# Editing a nanobody against ribosomal RNA small subunit methyltransferase A

The target was ribosomal RNA small subunit methyltransferase A from Bacteria candidate phyla, possibly just one domain of it.

Target sequence: MISLPDEIRQFCRNHGLRLNTDLGQHFLLDGSILDRIIETAQLRPVDTVVEIGPGVGVLTRELLKFAGSVIAIELDARMIPLLREFTGRDPKLNVVQGNALQIAMPESPYKVVANIPYHITSPLLRHLFLESKKPPTSLTLLIQREVAERICDTKDAGMLTILVGLFGTPKIVARVPPDAFLPPPKVDSAVLHIACFAEPLADGKTIERLFKLTKIGFGQKRKMLRNTLGTFQGVAERLAGLGIEQSRRPQTLSVQEWIALARAWPDDRDG

Starting nanobody, numbered sequentially along the chain: QVQLVESGGGLVQPGRSLRLSCAASGYINPNRQRAWYRQAPGKQRELVASIVGGGVINYADSVKGRFTISRDNGKNTVYLQMNSLKPEDTAVYYCNVNNGDYWGQGTQVTVSS

A model of the two together, with the target as the first chain:
């Protein structure tokens, strides 16, 4: 039995694949990280998993051991035959050619488990939470460590922190150094798990207004609310009515404080 | 052995609609991916639309908003509703299962004034 790195190198060599950082693909080679991802996802035979960017299928093959169905979304059509071969043409696998940001997610319960291209982290989370009929029941993602840390940092919150916090509870479950990948990325990675709520913390109308407000509040780097939101008619009075001091910076507001502000915002003034 | 038979092609004027059907003889697991591809003269075959399970659907950019893929598992049939047809939609349309495991023989769609 050969090691995972040797198996991947041999598979790539046999199919004429060049591991090239210009393609933006980094194959996870560390079996202990794979095991951690699978353990964290808590997959059962009844589960449907959506995987974004499967590559040749290193993670996909592990998912197929535990999930009842895997839907892998792959942008590069040339990878699809390779993925199917690497996974032994497992009948539980469906490979969808396309851009995950433009594909509708399942309407039945599903989990997301993926080693995603790092540049799509934010738009993917927006797509899953804001643009899908049903958000996933959980996510287990391998992403840039810095991004995972921002998502989890409720005391120095950004827009991704608020987005994820509306839909679930994030947790970093493992830190992953560059040498776990081939080729190694330039940055550290992390395994992020999001346990999603059965319902988001606010309805869709409130969430839409919330993001209008957060875009304004976070629009100028670490400025006080008085210097961003407070410059708009009526907002200072609403902050005061909620007991939110205008001297606070947007990164200090909780998800619940943002929800309260969004609920206090009148609909007919959005116009 | 599964055989796929397309129907519903033909000659239509620009702006009109057609509905393609693909009936399968034999069993196809209802969770398996079904898809439509097309091939215009002198061009390579390209994905038009795909559907997996209960609603994972993808469209080529050139047809998004105009074409709708759907399926009826009881009839073992997949459909492509093609609205607002353009001359560049002229092609042979093929139905497909699971990234090429089965192909139909194709149905011609011609959009011409």
């Amino acid at each position: 039995m050969i090691s995972l790195p040797d198996e991947i190198r041999q598979f790539c060599r046999n199919h004429g694949l060049r591991l090239n950082t210009d393609l933006g693909q980094h194959f996870l080679l560390d079996g202990s990280i794979l095991d951690r991802i699978i353990e964290t996802a808590q997959l059962r035979p009844v589960d449907t998993v959506v995987e974004i960017g499967p590559g040749v299928g290193v993670l996909t093959r592990e998912l197929l051991k535990f999930a009842g169905s895997v839907i892998a979304i792959e942008l590069d059509a040339r990878m699809i035959p390779l993925l199917r071969e690497f996974t032994g043409r497992d009948p539980k696998l469906n490979v969808v050619q396309g851009n995950a940001l433009q594909i509708a997610m399942p309407e039945s319960p599903y989990k997301v488990v993926a080693n995603i291209p790092y540049h799509i982290t934010s738009p993917l989370l927006r797509h899953l939470f804001l643009e899908s009929k049903k958000p996933p029941t959980s996510l287990t993602l391998l992403i840039q460590r810095e991004v995972a840390e921002r998502i989890c940092d409720t005391k120095d919150a950004g827009m991704l922190t608020i987005l994820v916090g509306l839909f679930g509870t994030p947790k970093i479950v493992a830190r992953v150094p560059p040498d776990a990948f081939l080729p190694p990325p330039k940055v550290d990675s992390a395994v992020l798990h999001i346990a999603c709520f059965a319902e988001p913390l606010a309805d869709g109308k409130t969430i839409e207004r919330l993001f209008k407000l957060t875009k304004i509040g976070f629009g100028q780097k670490r400025k006080m609310l008085r210097n961003t939101l407070g410059t708009f008619q009526g907002v200072a009075e609403r902050l005061a009515g909620l007991g939110i001091e205008q001297s606070r910076r947007p990164q200090t507001l909780s998800v619940q404080e943002w929800i309260a502000l969004a609920r206090a915002w009148p609909d007919d003034r959005d116009g | 052995q599964v055989q796929l038979v397309e129907s519903g092609g033909g000659l239509v004027q620009p702006g009109r609609s057609l509905r393609l059907s693909c009936a399968a003889s034999g069993y196809i697991n209802p969770n398996r991916q079904r898809a439509w591809y097309r091939q215009a003269p002198g061009k390579q075959r390209e994905l038009v639309a795909s559907i997996v399970g209960g609603g994972v659907i993808n469209y080529a950019d050139s047809v998004k908003g105009r074409f709708t893929i759907s399926r009826d598992n009881g009839k073992n049939t997949v459909y492509l509703q093609m609205n607002s047809l353009k001359p560049e939609d002229t092609a042979v349309y093929y139905c497909n299962v699971n990234n090429g495991d089965y192909w139909g023989q194709g149905t011609q769609v011609t959009v011409s004034s």

All structures and changes in binding described here were predicted, not measured.

## 1. S50G

The S50G variant was compared with the starting design, the first reference, and its predicted binding was far worse. Binder S50, in CDR2, had only grazed target V96, yet with glycine the nanobody could not be placed reliably on the target. So light a contact hardly explained the loss. Glycine may have loosened the backbone supporting CDR2.

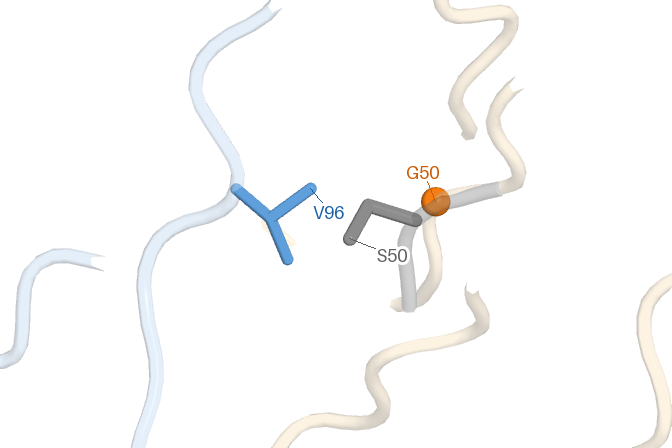
S50G beside target V96, with the old side chain in gray, the new one in orange and target residues in blue. Dashes in these pictures mark polar contacts in a single prediction; only those that persist from model to model count as bonds in the text.

## 2. Q33L

Adding Q33L to the binder was predicted to make binding tighter. In CDR1, Q33 had hydrogen-bonded through its backbone to target N94 and through its side chain to the backbone of target V95. Leucine kept the first bond and gave up the second, while binder R32 gained a hydrogen bond to N94.

Burying an amide means stripping away its water, so a nonpolar side chain may have been cheaper to hold against this target strand. Q33L was carried into the reference.

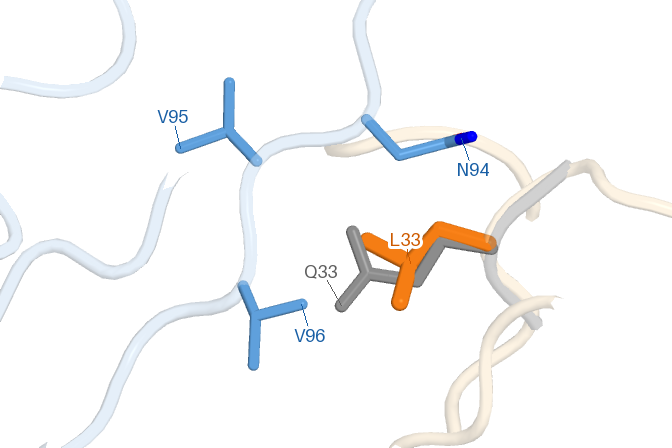
Q33L with target N94, V95 and V96.

## 3. R32I

With R32I, the binder was expected to bind more tightly. This CDR1 arginine had rested against target P91 and hydrogen-bonded to N94 and to the backbones of P91 and L93. Isoleucine only brushed N94.

The lost contacts could not explain a gain. In the starting design, however, R32 had sat near target R84, so removing a positive charge may have eased repulsion. R32I joined Q33L in the reference.

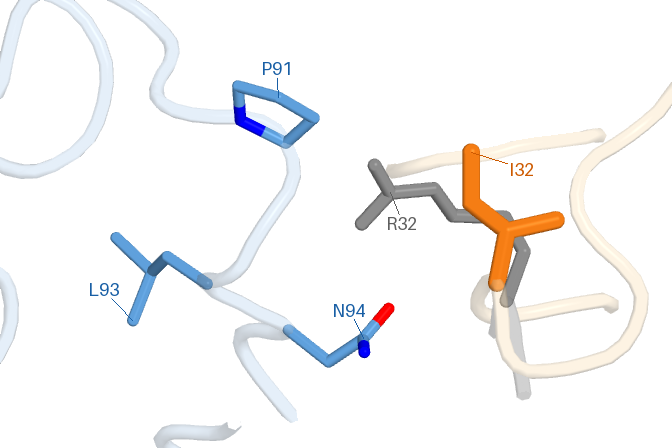
R32I with target P91, L93 and N94.

## 4. N98D

Set against the reference, N98D was judged far worse in predicted binding. Binder N98, in CDR3, had made a backbone hydrogen bond to R84 on a target helix, and aspartate formed a salt bridge with that arginine instead. Binder N99 gained a hydrogen bond to R84, but framework L47 lost its contact with target Q97.

Binder D101 already paired with R84, so another acid may have crowded the site with negative charge and shifted the fit. The edit was dropped.

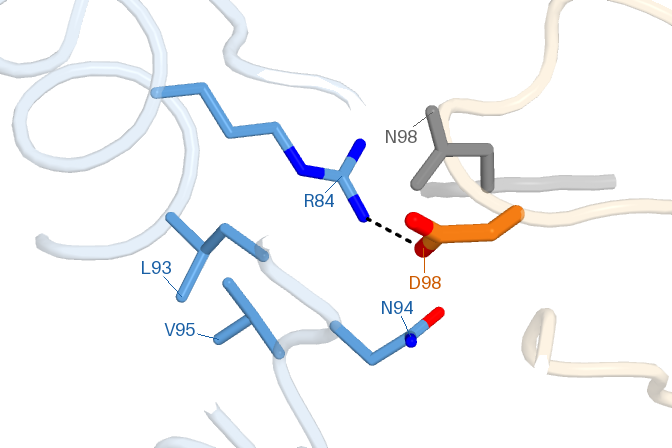
N98D with target R84, L93, N94 and V95.

## 5. L33E

Introducing L33E was predicted to make binding much weaker. L33 had held a backbone hydrogen bond to target N94, whereas the glutamate variant gave no dependable model of the complex.

Leucine now ranked above glutamine here, with glutamate well behind. That order suggested a sheltered spot where polarity was costly and a negative charge more so. Leucine stayed.

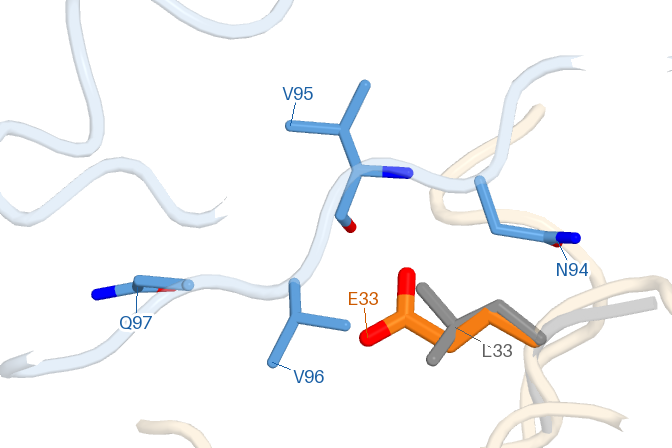
L33E laid onto the earlier design's pose, with target N94, V95, V96 and Q97.

## 6. N99E

With N99E, the binder was expected to bind far less tightly. N99, in CDR3, had nestled against target I80 and R84 and hydrogen-bonded to the backbone of V95, linking the helix to a strand. With glutamate, the binding arrangement became uncertain.

Glutamate is longer and cannot donate a side-chain hydrogen bond as asparagine can, which may have made it a poor fit even beside an arginine. N99 was kept.

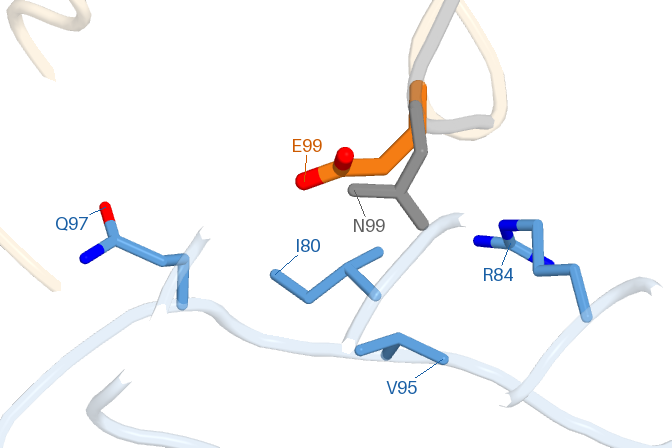
N99E with target I80, R84, V95 and Q97.

## 7. N58S

The N58S variant was weighed against the reference, and its predicted binding was better. At this CDR2 position, both asparagine and serine hydrogen-bonded to the backbone of target Q97 and lay against target I103.

The unchanged contacts left the gain unexplained, though serine may have done the same job with less bulk and less polar surface to bury. N58S was carried forward with Q33L and R32I.

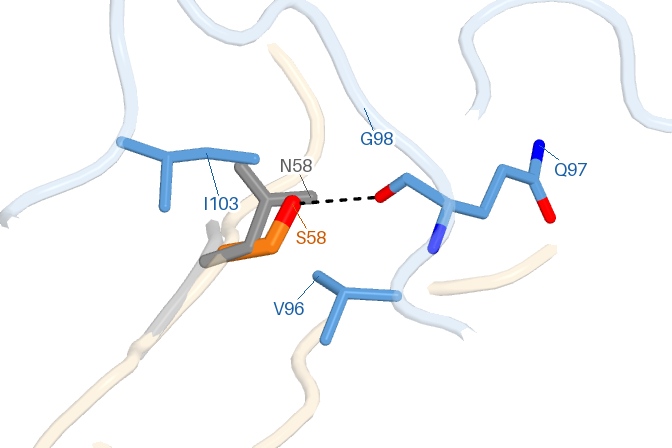
N58S with target V96, Q97, G98 and I103.

## 8. N29D

Adding N29D was predicted to make little difference to binding. Neither residue at this CDR1 position kept up a contact with the target. The new charge probably stayed in solvent, where it had little to gain or lose. The reference did not change.

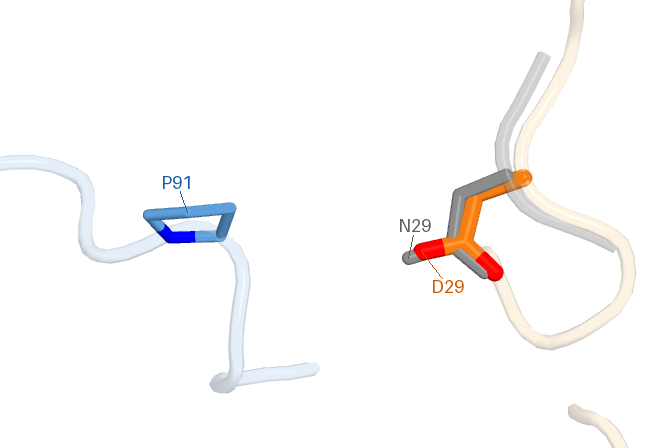
N29D with target P91.

## 9. N31R

With N31R, the binder was expected to bind much less tightly. Binder N31, in CDR1, had made a backbone hydrogen bond to target N94, and arginine kept it, so the contacts did not account for the drop. Arginine's bulk or positive charge may have been unwelcome here. The edit was not kept.

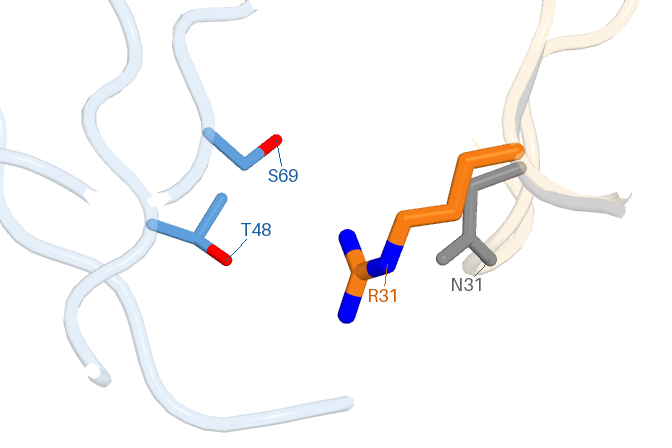
N31R with target T48 and S69.

## 10. G55E

Compared with the reference, G55E was judged about equivalent in predicted binding. Binder G55, in CDR2, had only skimmed target A104. Glutamate lay against P106 and E107 in a target loop and hydrogen-bonded to S108 and to the backbones of E107 and S108.

These new contacts may have been offset by placing an acid beside E107, or by losing glycine's backbone freedom. Glycine remained.

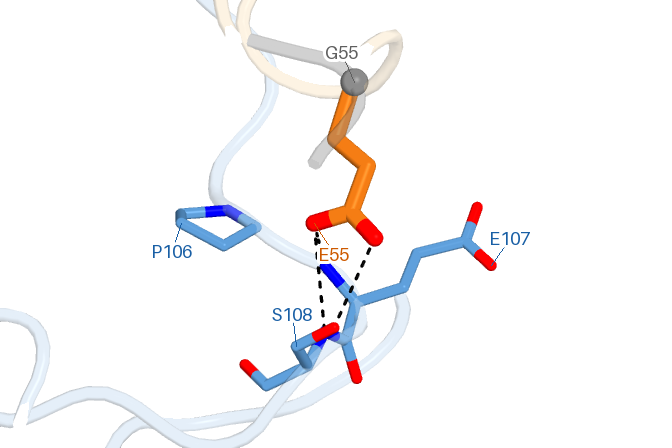
G55E with target P106, E107 and S108.

## 11. N98Q

Introducing N98Q was predicted to leave binding much the same. Glutamine preserved the backbone hydrogen bond to target R84 and reached the backbone of target L93 with another. Binder L33 also settled against target N94.

Unlike aspartate, the longer neutral amide was tolerated, which suggested that charge mattered more here than a little extra length. With no clear gain, N98 stayed.

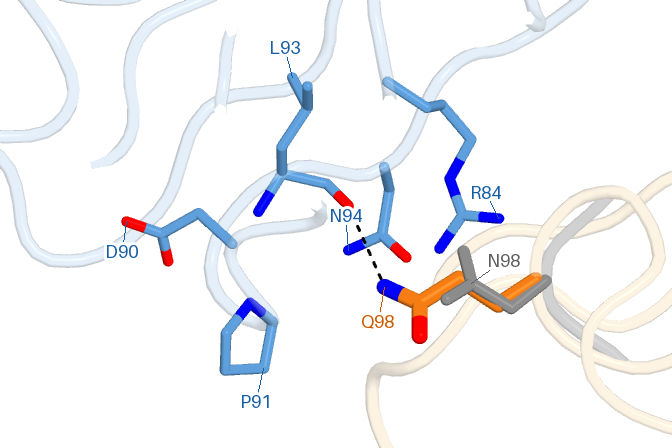
N98Q with target R84, D90, P91, L93 and N94.

## 12. N31D

With N31D, the binder was expected to bind about as tightly as the reference. Aspartate lost the backbone hydrogen bond to target N94 and made only glancing contact with it.

Arginine had kept that bond and fared far worse, so side-chain size or charge seemed to matter more at binder position 31 than the bond did. N31 was retained.

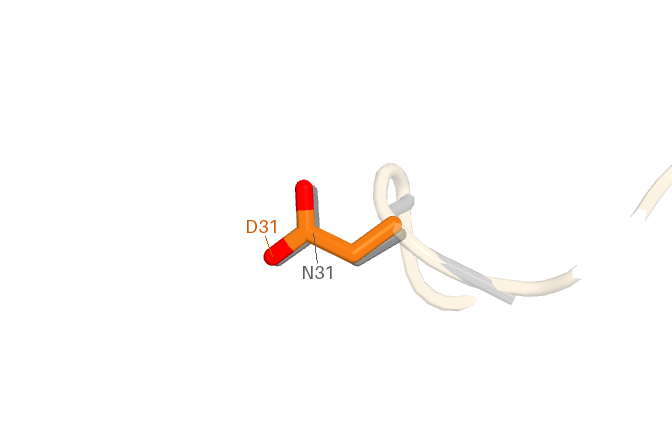
N31D, with no target residue close enough to be drawn.

## 13. N98S

The N98S variant was assessed against the reference, and its predicted binding was worse. Serine kept the backbone hydrogen bond to target R84, and binder L33 gained contact with target N94 and V96, so the contacts offered no clear cause.

Taken together, the variants at binder position 98 pointed to a preference for a neutral amide. Serine may have been too small to fill the space or support CDR3, and it was not adopted.

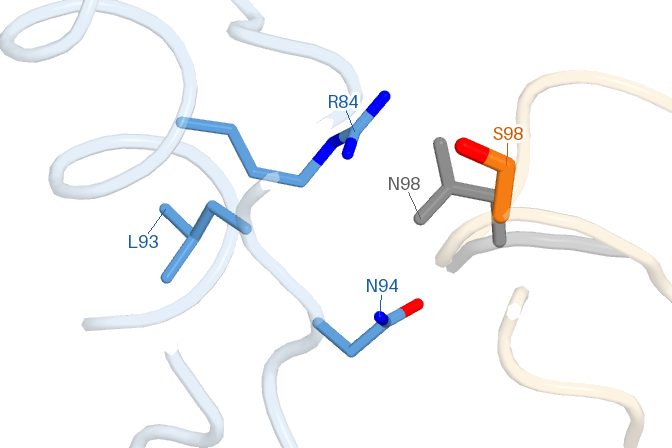
N98S with target R84, L93 and N94.

## 14. V56Y

Adding V56Y was predicted to make binding far weaker. Binder V56, in CDR2, had fitted against target I71 and P106, a nonpolar patch between a strand and a loop. The tyrosine variant had no convincing bound position. Its ring was probably too large for a space that suited valine, so V56 stayed.

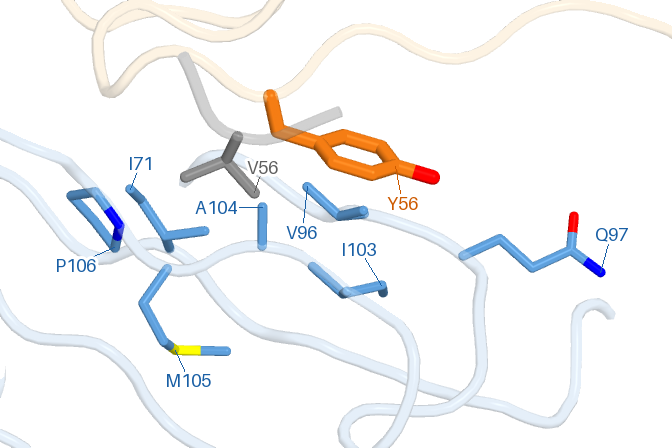
V56Y with target I71, V96, Q97, I103, A104, M105 and P106.

## 15. D101Y

With D101Y, the binder was expected to bind far less tightly. D101, in CDR3, had formed a salt bridge with target R84, while tyrosine made only slight contact with R84 and R89. Binder L33 gained contact with target N94, but that apparently did not make up for leaving this positive patch without its acidic partner. D101 was kept.

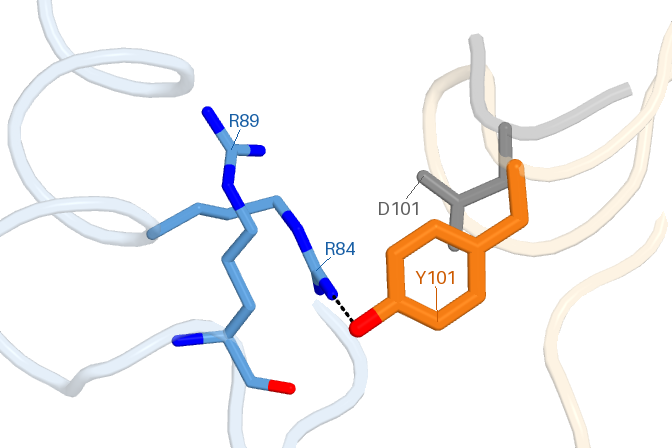
D101Y with target R84 and R89.

## 16. I57P

Against the reference, I57P was judged far worse in predicted binding. Binder I57, in CDR2, had touched target I103 and A104 only lightly, and with proline no trustworthy complex emerged. Proline restricts the backbone and lacks an amide hydrogen, so it may have distorted the stretch holding binder V56 and S58 against the target. The edit was dropped.

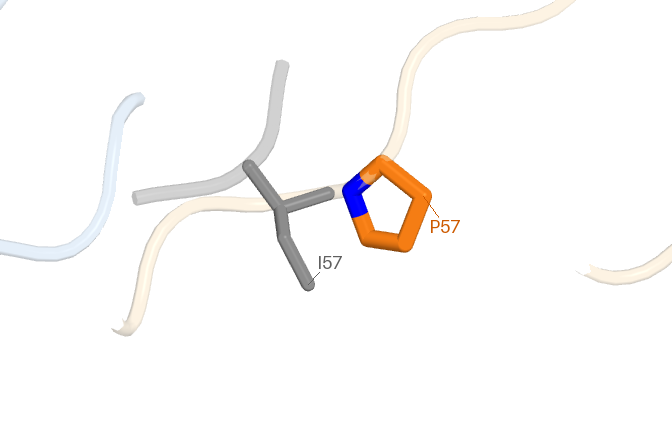
I57P, with no target residue close enough to be drawn.

## The final design and what the target wants

The best design carried Q33L, R32I and N58S. Its predicted binding was far better than the start's, and its interface was modelled with confidence.

Final sequence: QVQLVESGGGLVQPGRSLRLSCAASGYINPNILRAWYRQAPGKQRELVASIVGGGVISYADSVKGRFTISRDNGKNTVYLQMNSLKPEDTAVYYCNVNNGDYWGQGTQVTVSS

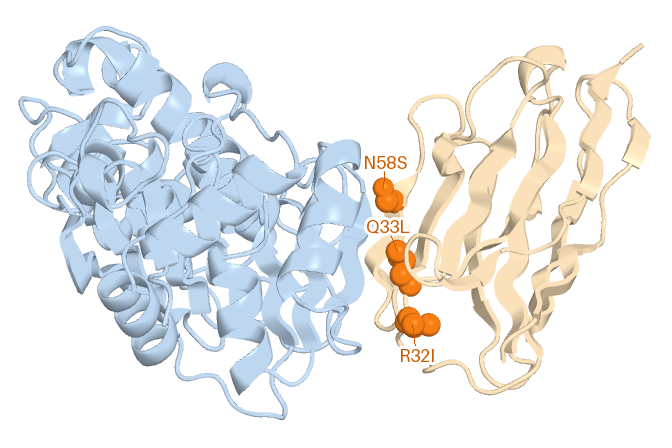
The whole final complex, with the target in pale blue, the binder in pale orange and the side chains that differ from the start as orange spheres.

Along the target strand from L93 to Q97, the predictions favored nonpolar CDR1 residues: isoleucine over arginine at binder position 32, and leucine over glutamine or glutamate at 33. Binder N31 and L33 held target N94 through backbone hydrogen bonds, while framework L47 rested against Q97.

Around target I71, I103 and P106, they favored compact CDR2 side chains. Binder V52 and V56 covered I71, and serine at 58 supplied a small hydrogen-bonding partner for the Q97 backbone. At the target helix bearing I80 and R84, they favored a neutral amide at binder position 98, asparagine at 99, and aspartate at 101 to pair with R84.

The changes to avoid, by these predictions, were acids at binder positions 33, 98 and 99, arginine at 31, serine at 98, tyrosine at 56 or 101, and glycine at 50 or proline at 57, which may have disturbed the CDR2 backbone. Acids at 29, 31 and 55 were tolerated but brought no clear predicted gain.